Side-chain changes in a minibinder against a colicin E3/pyocin S6 family cytotoxin

The target was a colicin E3/pyocin S6 family cytotoxin from Enterobacterales, possibly a single domain of it.

Target sequence: MLRLKKAEEEKKRQGVKDKGHDYHPAPKTEEIKGLGELKPGKDKTPKQGGAGTRKRWLGDKGRKIYEWDYQHGEIEGYRASDGQHLGAFDPKTGKQLKPADPKRNIKKYL

Starting binder: GLEALVRGFEAYAERIDASVVDFKDRIIDKMRQVAVALDRAERRLRQSGSPADQARYRSYIDRLDAILERFWNAIQ

Computed backbone of the complex, before any changes:
């Protein structure tokens, strides 16, 4: 949180698997038990602070897009039709952990 | 020879893999378009005041839902 500490954490979080940081690898599709039937999507949304794109699934028979939040170990949900954020969800239970944020969307990455 | 035959099948498998990915991508894009049409139909149903309009929009929703399910079942 402090400026010096933040700089060190950013350095430690660069690249794949900065040891000792809050980094949660994406689960396999079959390990996500709480969101019903999922199918792999095409990864498009850039990761924050790292290289590559976020792991993505389709859910709700194509009505929803789910993406992995590597920092918090949560699934971010989006409406497939317009990319609007629907909240954050627990991959094992499907419980909504954070509310929808109307300012967030993945419209550029659909 | 056998080596050439194996290499030919390997090349063909790679082309099939690429075609399968392209097909899935096209289906996913179309599914999103169907989801947009569903949202539109649902909004029009909520705004409609006549039973005839409501029945028409419910019919569109049912047909679009069936199409979406068909596409969902067509992708892995």
């Amino acid at each position: 949180m402090l400026r010096l500490k933040k700089a060190e954490e950013e350095k430690k979080r660069q690249g794949v698997k900065d040891k000792g940081h809050d980094y949660h690898p994406a689960p396999k599709t079959e390990e996500i038990k709480g969101l019903g039937e999922l199918k792999p999507g095409k990864d498009k949304t850039p990761k924050q602070g790292g290289a590559g794109t976020r792991k993505r699934w389709l859910g709700d028979k194509g009505r929803k897009i789910y993406e992995w939040d590597y920092q918090h170990g949560e699934i971010e949900g989006y409406r497939a039709s317009d990319g609007q954020h629907l909240g954050a969800f627990d991959p094992k239970t499907g419980k909504q952990l954070k509310p929808a944020d109307p300012k967030r969307n993945i419209k550029k990455y659909l | 020879g056998l080596e050439a035959l194996v290499r030919g099948f390997e090349a063909y498998a790679e082309r099939i893999d690429a075609s399968v990915v392209d097909f899935k991508d096209r289906i996913i894009d179309k599914m999103r378009q169907v989801a947009v049409a569903l949202d539109r139909a649902e909004r029009r149903l909520r705004q409609s005041g006549s039973p005839a309009d409501q029945a028409r929009y419910r019919s569109y929703i049912d047909r679009l839902d069936a199409i979406l399910e068909r596409f969902w079942n067509a992708i892995q």

All structures and shifts in binding were predicted computationally rather than measured.

The first step combined K24F and L68R, and the predicted result was far poorer binding. Binder K24 had hydrogen-bonded to the backbone of target P40, and binder L68 had packed against target R63. Phenylalanine cannot donate that bond, and arginine would bring like charges together, but the variant could not be placed reliably and neither change could be singled out.

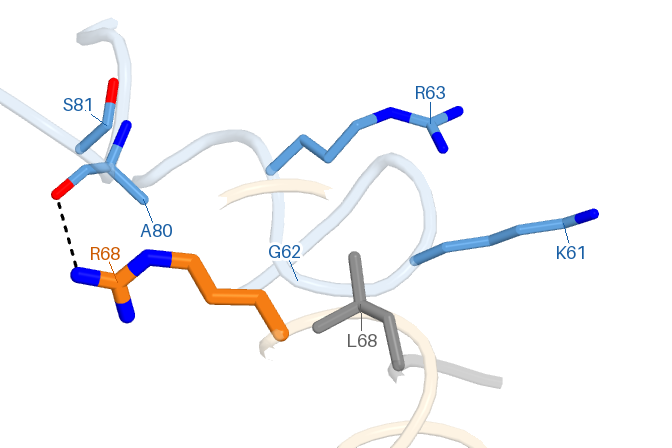
L68R near target K61, G62, R63, A80 and S81, with the old side chain gray, the new one orange and target residues blue. Only one of the repeated predictions is pictured each time, with dashes for its possible hydrogen bonds; the discussion ignores those that don't recur across predictions.

K24R alone was predicted to strengthen the interaction, and it became the current lead. Like lysine, this arginine in the second helix hydrogen-bonded to the backbone of target P40. Its longer reach may have suited the bond better, although no new contact accounted for the gain.

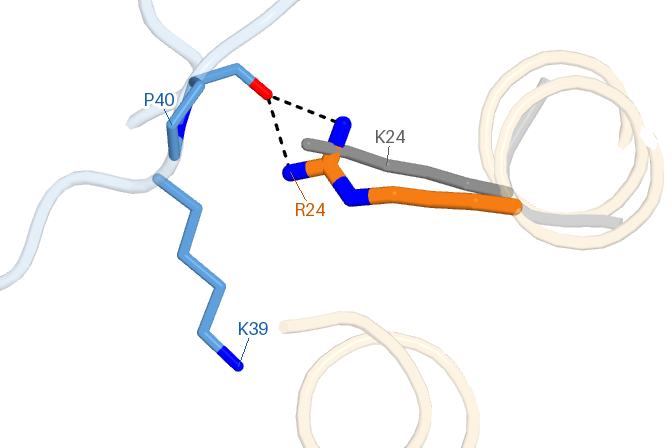
K24R beside target K39 and P40.

Introducing A35Q and D65E lowered the predicted affinity sharply. Binder Q35 still packed on target S81 and added a hydrogen bond to the backbone of target G62, while binder E65 kept the salt bridge to target R63. However, binder L68 lost contact with target K61. The longer side chains may have nudged the helices out of register, at a cost the extra bond did not repay.

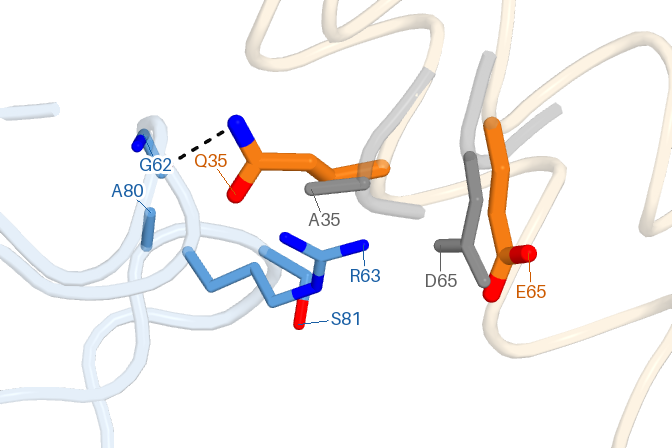
A35Q and D65E with target G62, R63, A80 and S81.

With E69W and Q76M, the current lead was expected to remain much the better binder. Binder E69, in the third helix, had packed against target K61 and formed a salt bridge with it, whereas the terminal Q76 only grazed the target. No dependable complex emerged, and replacing the acid with a bulky ring seemed the likelier cause.

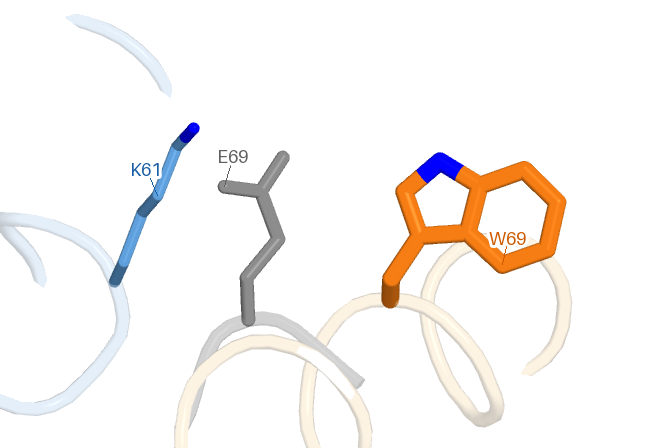
E69W near target K61, with the variant laid onto the earlier design's pose.

For M31L with R32L, the prediction was far poorer binding. Binder M31 had only brushed target K61 and G62, but R32 had packed on target A80 and L110 and hydrogen-bonded to the backbone of S81. Leucine has neither the reach nor the donors for that role, which may explain why the binder found no convincing position.

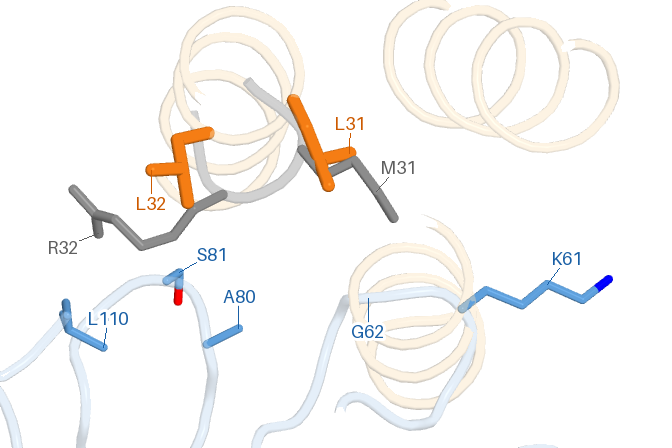
R32L and M31L near target K61, G62, A80, S81 and L110, with the variant laid onto the earlier design's pose.

The pair V6T and R44L strengthened the modelled interaction and was carried forward. Neither position, in the first and second helices respectively, touched the target steadily before or after, so the effect was presumably indirect. Binder R32 gained a hydrogen bond to the backbone of target A80, and binder L38 and D39 engaged target R63 through packing and a salt bridge. In exchange, binder A35, D65 and W72 lost contacts with target S81, R63 and G59, respectively.

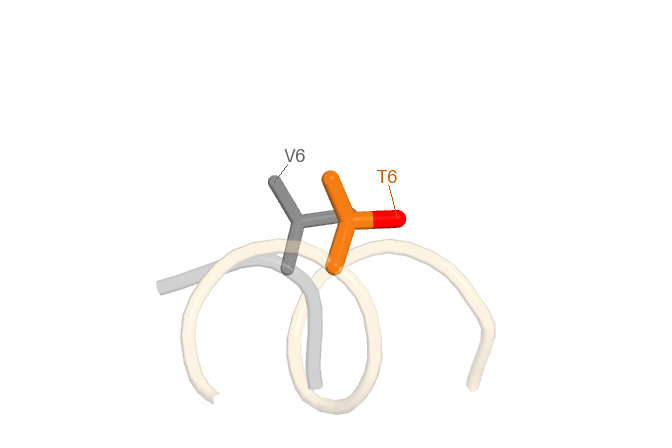
V6T, with no target residue close enough to be drawn.

Introducing E69R and W72Q greatly lowered the predicted affinity and left the binding position uncertain. Binder W72 had lain against target E37, L38, K39, L58, K61 and G62, with hydrogen bonds to E37 and K39. Glutamine could hardly cover that surface, and R69 would face target K61 with a like charge. Either change might have been enough.

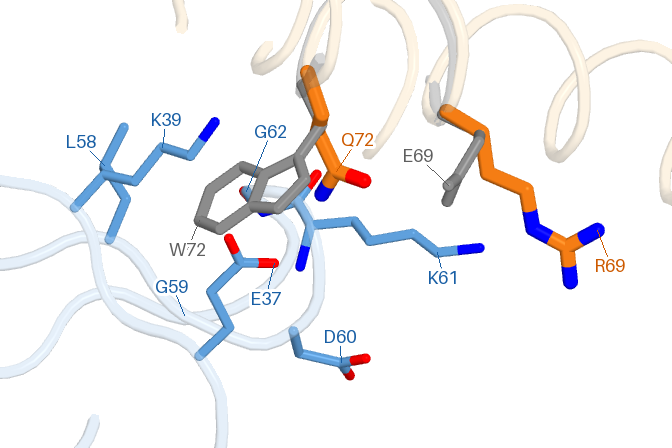
W72Q and E69R near target E37, K39 and L58 to G62, with the variant laid onto the earlier design's pose.

A variant carrying F9L and I16L was expected to roughly match the current lead and was not adopted. Both positions, in the first helix and the following loop, stayed hydrophobic and clear of the target. A salt bridge between binder D65 and target K61 disappeared at little apparent cost.

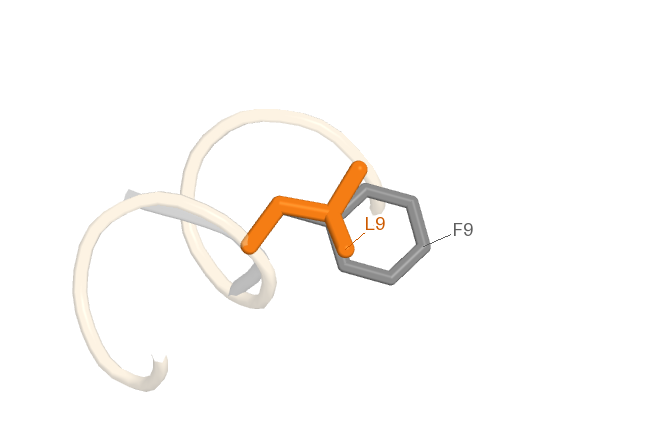
F9L, with no target residue close enough to be drawn.

For D65S with I67V, the predicted outcome was much poorer binding. Binder S65 exchanged the salt bridge to target K61 for packing and a hydrogen bond to its backbone, while position 67 stayed out of contact. The binder also docked differently. Since the bridge had just proved dispensable, its loss alone was an unlikely explanation, and altered helix packing may have contributed.

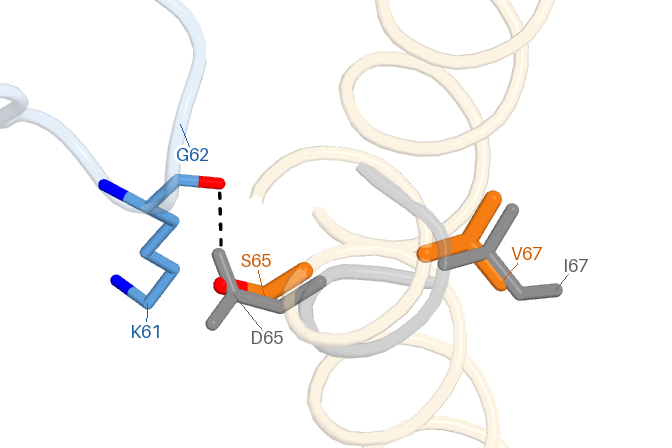
D65S and I67V near target K61 and G62, with the old binder laid onto the new pose.

Together, D29E and R32Y weakened the computed interaction. Position 29 lost a marginal contact with target K44. Binder Y32 packed more widely than arginine, adding target L58 and I65 to A80 and L110, but gave up the hydrogen bonds to the backbone of A80 and S81. Binder D39 also lost its bonds to target R63 and S81. The added packing apparently did not replace this polar network.

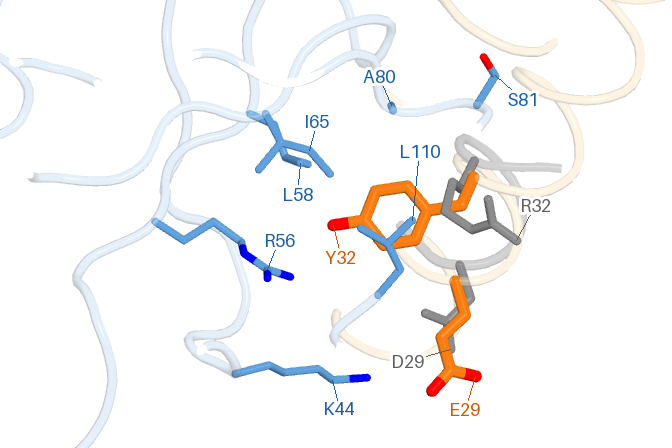
R32Y and D29E with target K44, R56, L58, I65, A80, S81 and L110.

Introducing I75D lowered the predicted affinity substantially. Near the binder's C-terminus, I75 had packed on target K39 and made a backbone hydrogen bond to it, and aspartate replaced both with a salt bridge. Binder R24 and R32 also lost their holds on target P40 and A80. This lysine seemed better served by a nonpolar neighbor along its carbon chain than by an opposite charge.

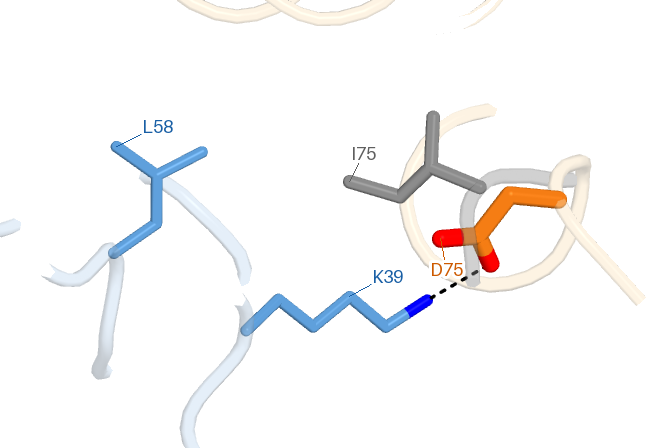
I75D beside target K39 and L58.

With E69D, the current lead was expected to be about equalled, and glutamate was retained. The shorter acid preserved both the packing and the salt bridge with target K61, suggesting that exact length mattered little here.

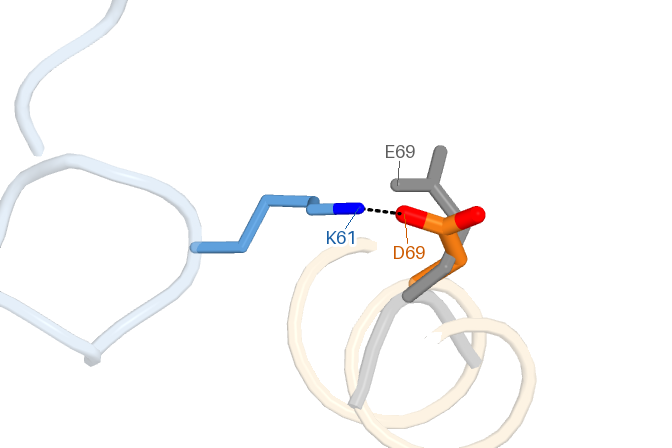
E69D beside target K61.

For V21P, the prediction was improved binding, and this variant became the current lead. The position lay in the loop before the second helix and had no steady target contact with either residue. Proline may have stiffened that loop, but the contacts did not explain the gain.

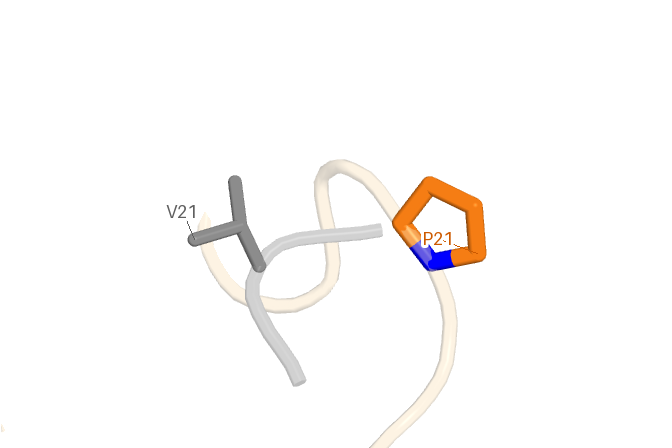
V21P, with the old binder laid onto the new pose and no target residue close enough to be drawn.

M31F with R32K markedly weakened the predicted interaction. Binder F31 gained packing on target L58 and G62. Binder K32 still touched target L110 and hydrogen-bonded to its backbone, but it lost A80 and S81 and sat near the like charge of target K44. Positive charge alone thus seemed unable to stand in for arginine's branched donors, although the bulkier F31 may have shared responsibility.

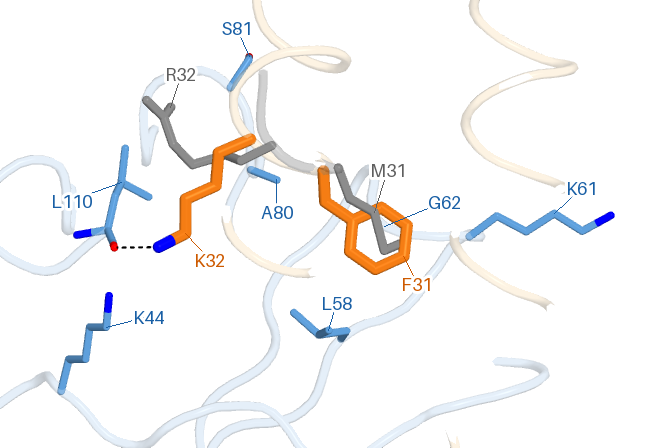
R32K and M31F with target K44, L58, K61, G62, A80, S81 and L110.

Introducing E69F lowered the modelled affinity. The ring still packed on target K61 but could not form the salt bridge, and binder R32 lost contact with target A80. Set beside the tolerated aspartate, this single change pointed to a preference for negative charge at position 69.

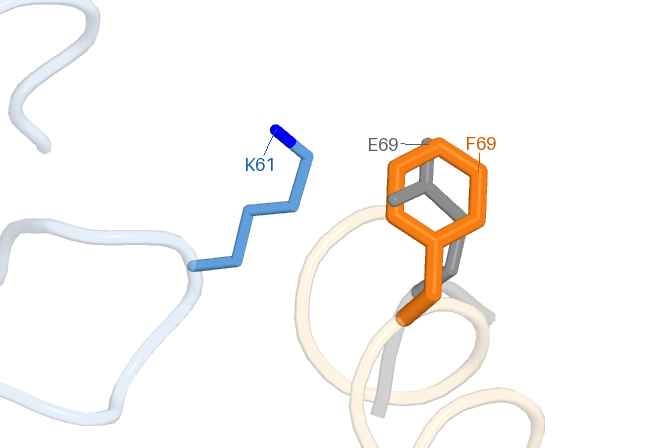
E69F beside target K61.

A variant with D39H and Q76L was expected to bind about as well as the current lead, which was kept. Binder H39 retained the hydrogen bond and packing with target S81 and added packing on target R79. It lost the salt bridge to target R63, but binder D65 formed one, perhaps compensating. Position 76 remained at the fringe of the interface.

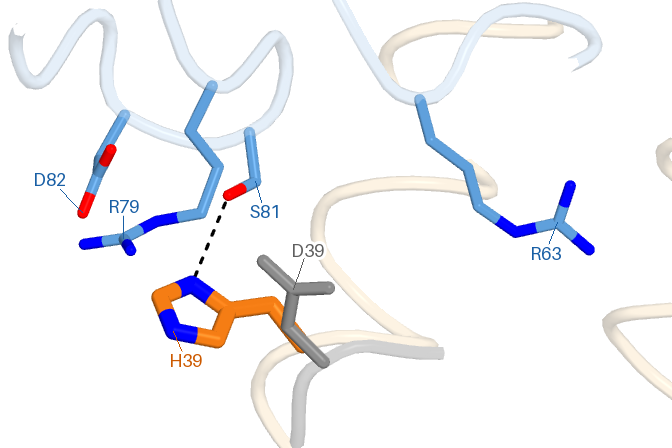
D39H with target R63, R79, S81 and D82.

For R24Y with N73I, predicted binding was essentially unaffected, and neither change was kept. Binder Y24 preserved the hydrogen bond to the backbone of target P40 and also packed on that proline, while position 73 only skimmed target K39. Binder L68 lost its packing on target K61, and binder I75 its backbone bond to target K39. Position 24 therefore appeared to accept an uncharged ring that could donate a hydrogen bond.

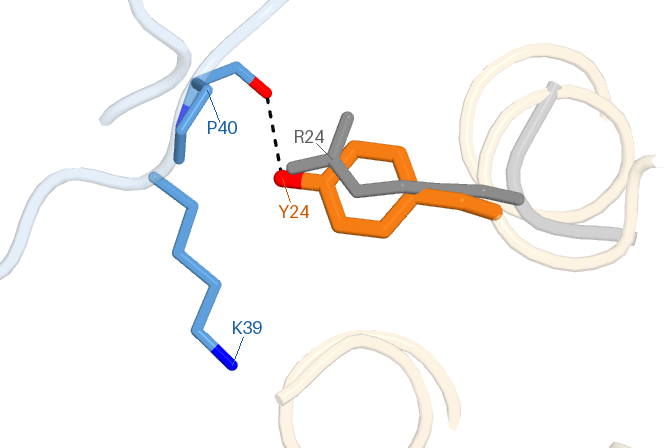
R24Y beside target K39 and P40.

The best design overall carried V6T, V21P, K24R and R44L. It had a confidently modelled interface and was predicted to bind far better than the starting design, although only one of its changes touched the target steadily.

Final binder: GLEALTRGFEAYAERIDASVPDFRDRIIDKMRQVAVALDRAERLLRQSGSPADQARYRSYIDRLDAILERFWNAIQ

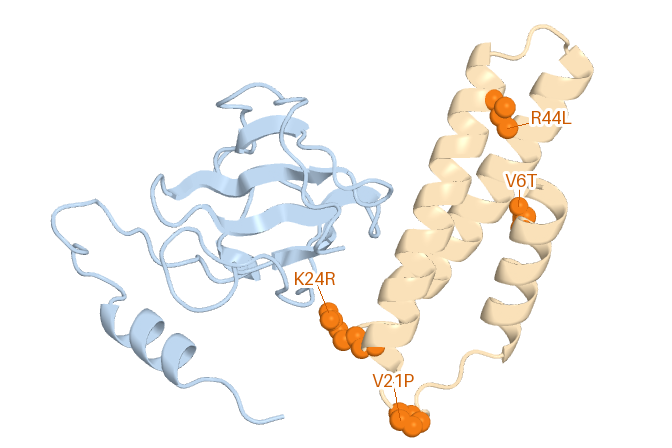
The whole final complex, with the target pale blue, the binder pale orange and side chains that differ from the start as orange spheres.

The predictions favored a binder whose second and third helices covered the target's strand residues L58 and R63 and the surrounding loops. On the binder, they favored arginine at 32 for the backbone of target A80 and S81, a long hydrogen-bond donor at 24 for target P40, an acid at 69 for target K61, and nonpolar isoleucine at 75 for target K39. Binder W72 made the broadest contact, though it was never changed alone. Binder I28 packed on target L58, binder L38 and L68 on target R63, and binder D25 and E42 paired with target K42 and R63, respectively. Position 39 accepted either aspartate or histidine against target S81.

The predictions argued against aspartate at binder position 75 and aromatic residues at 69. Less certainly, because the changes came in pairs, they argued against replacing R32 or W72, placing positive charge at 68 or 69, or altering 31, 35 or 65. Extra packing or a new salt bridge did not reliably help, whereas some changes away from the interface, such as the loop proline, improved predicted binding.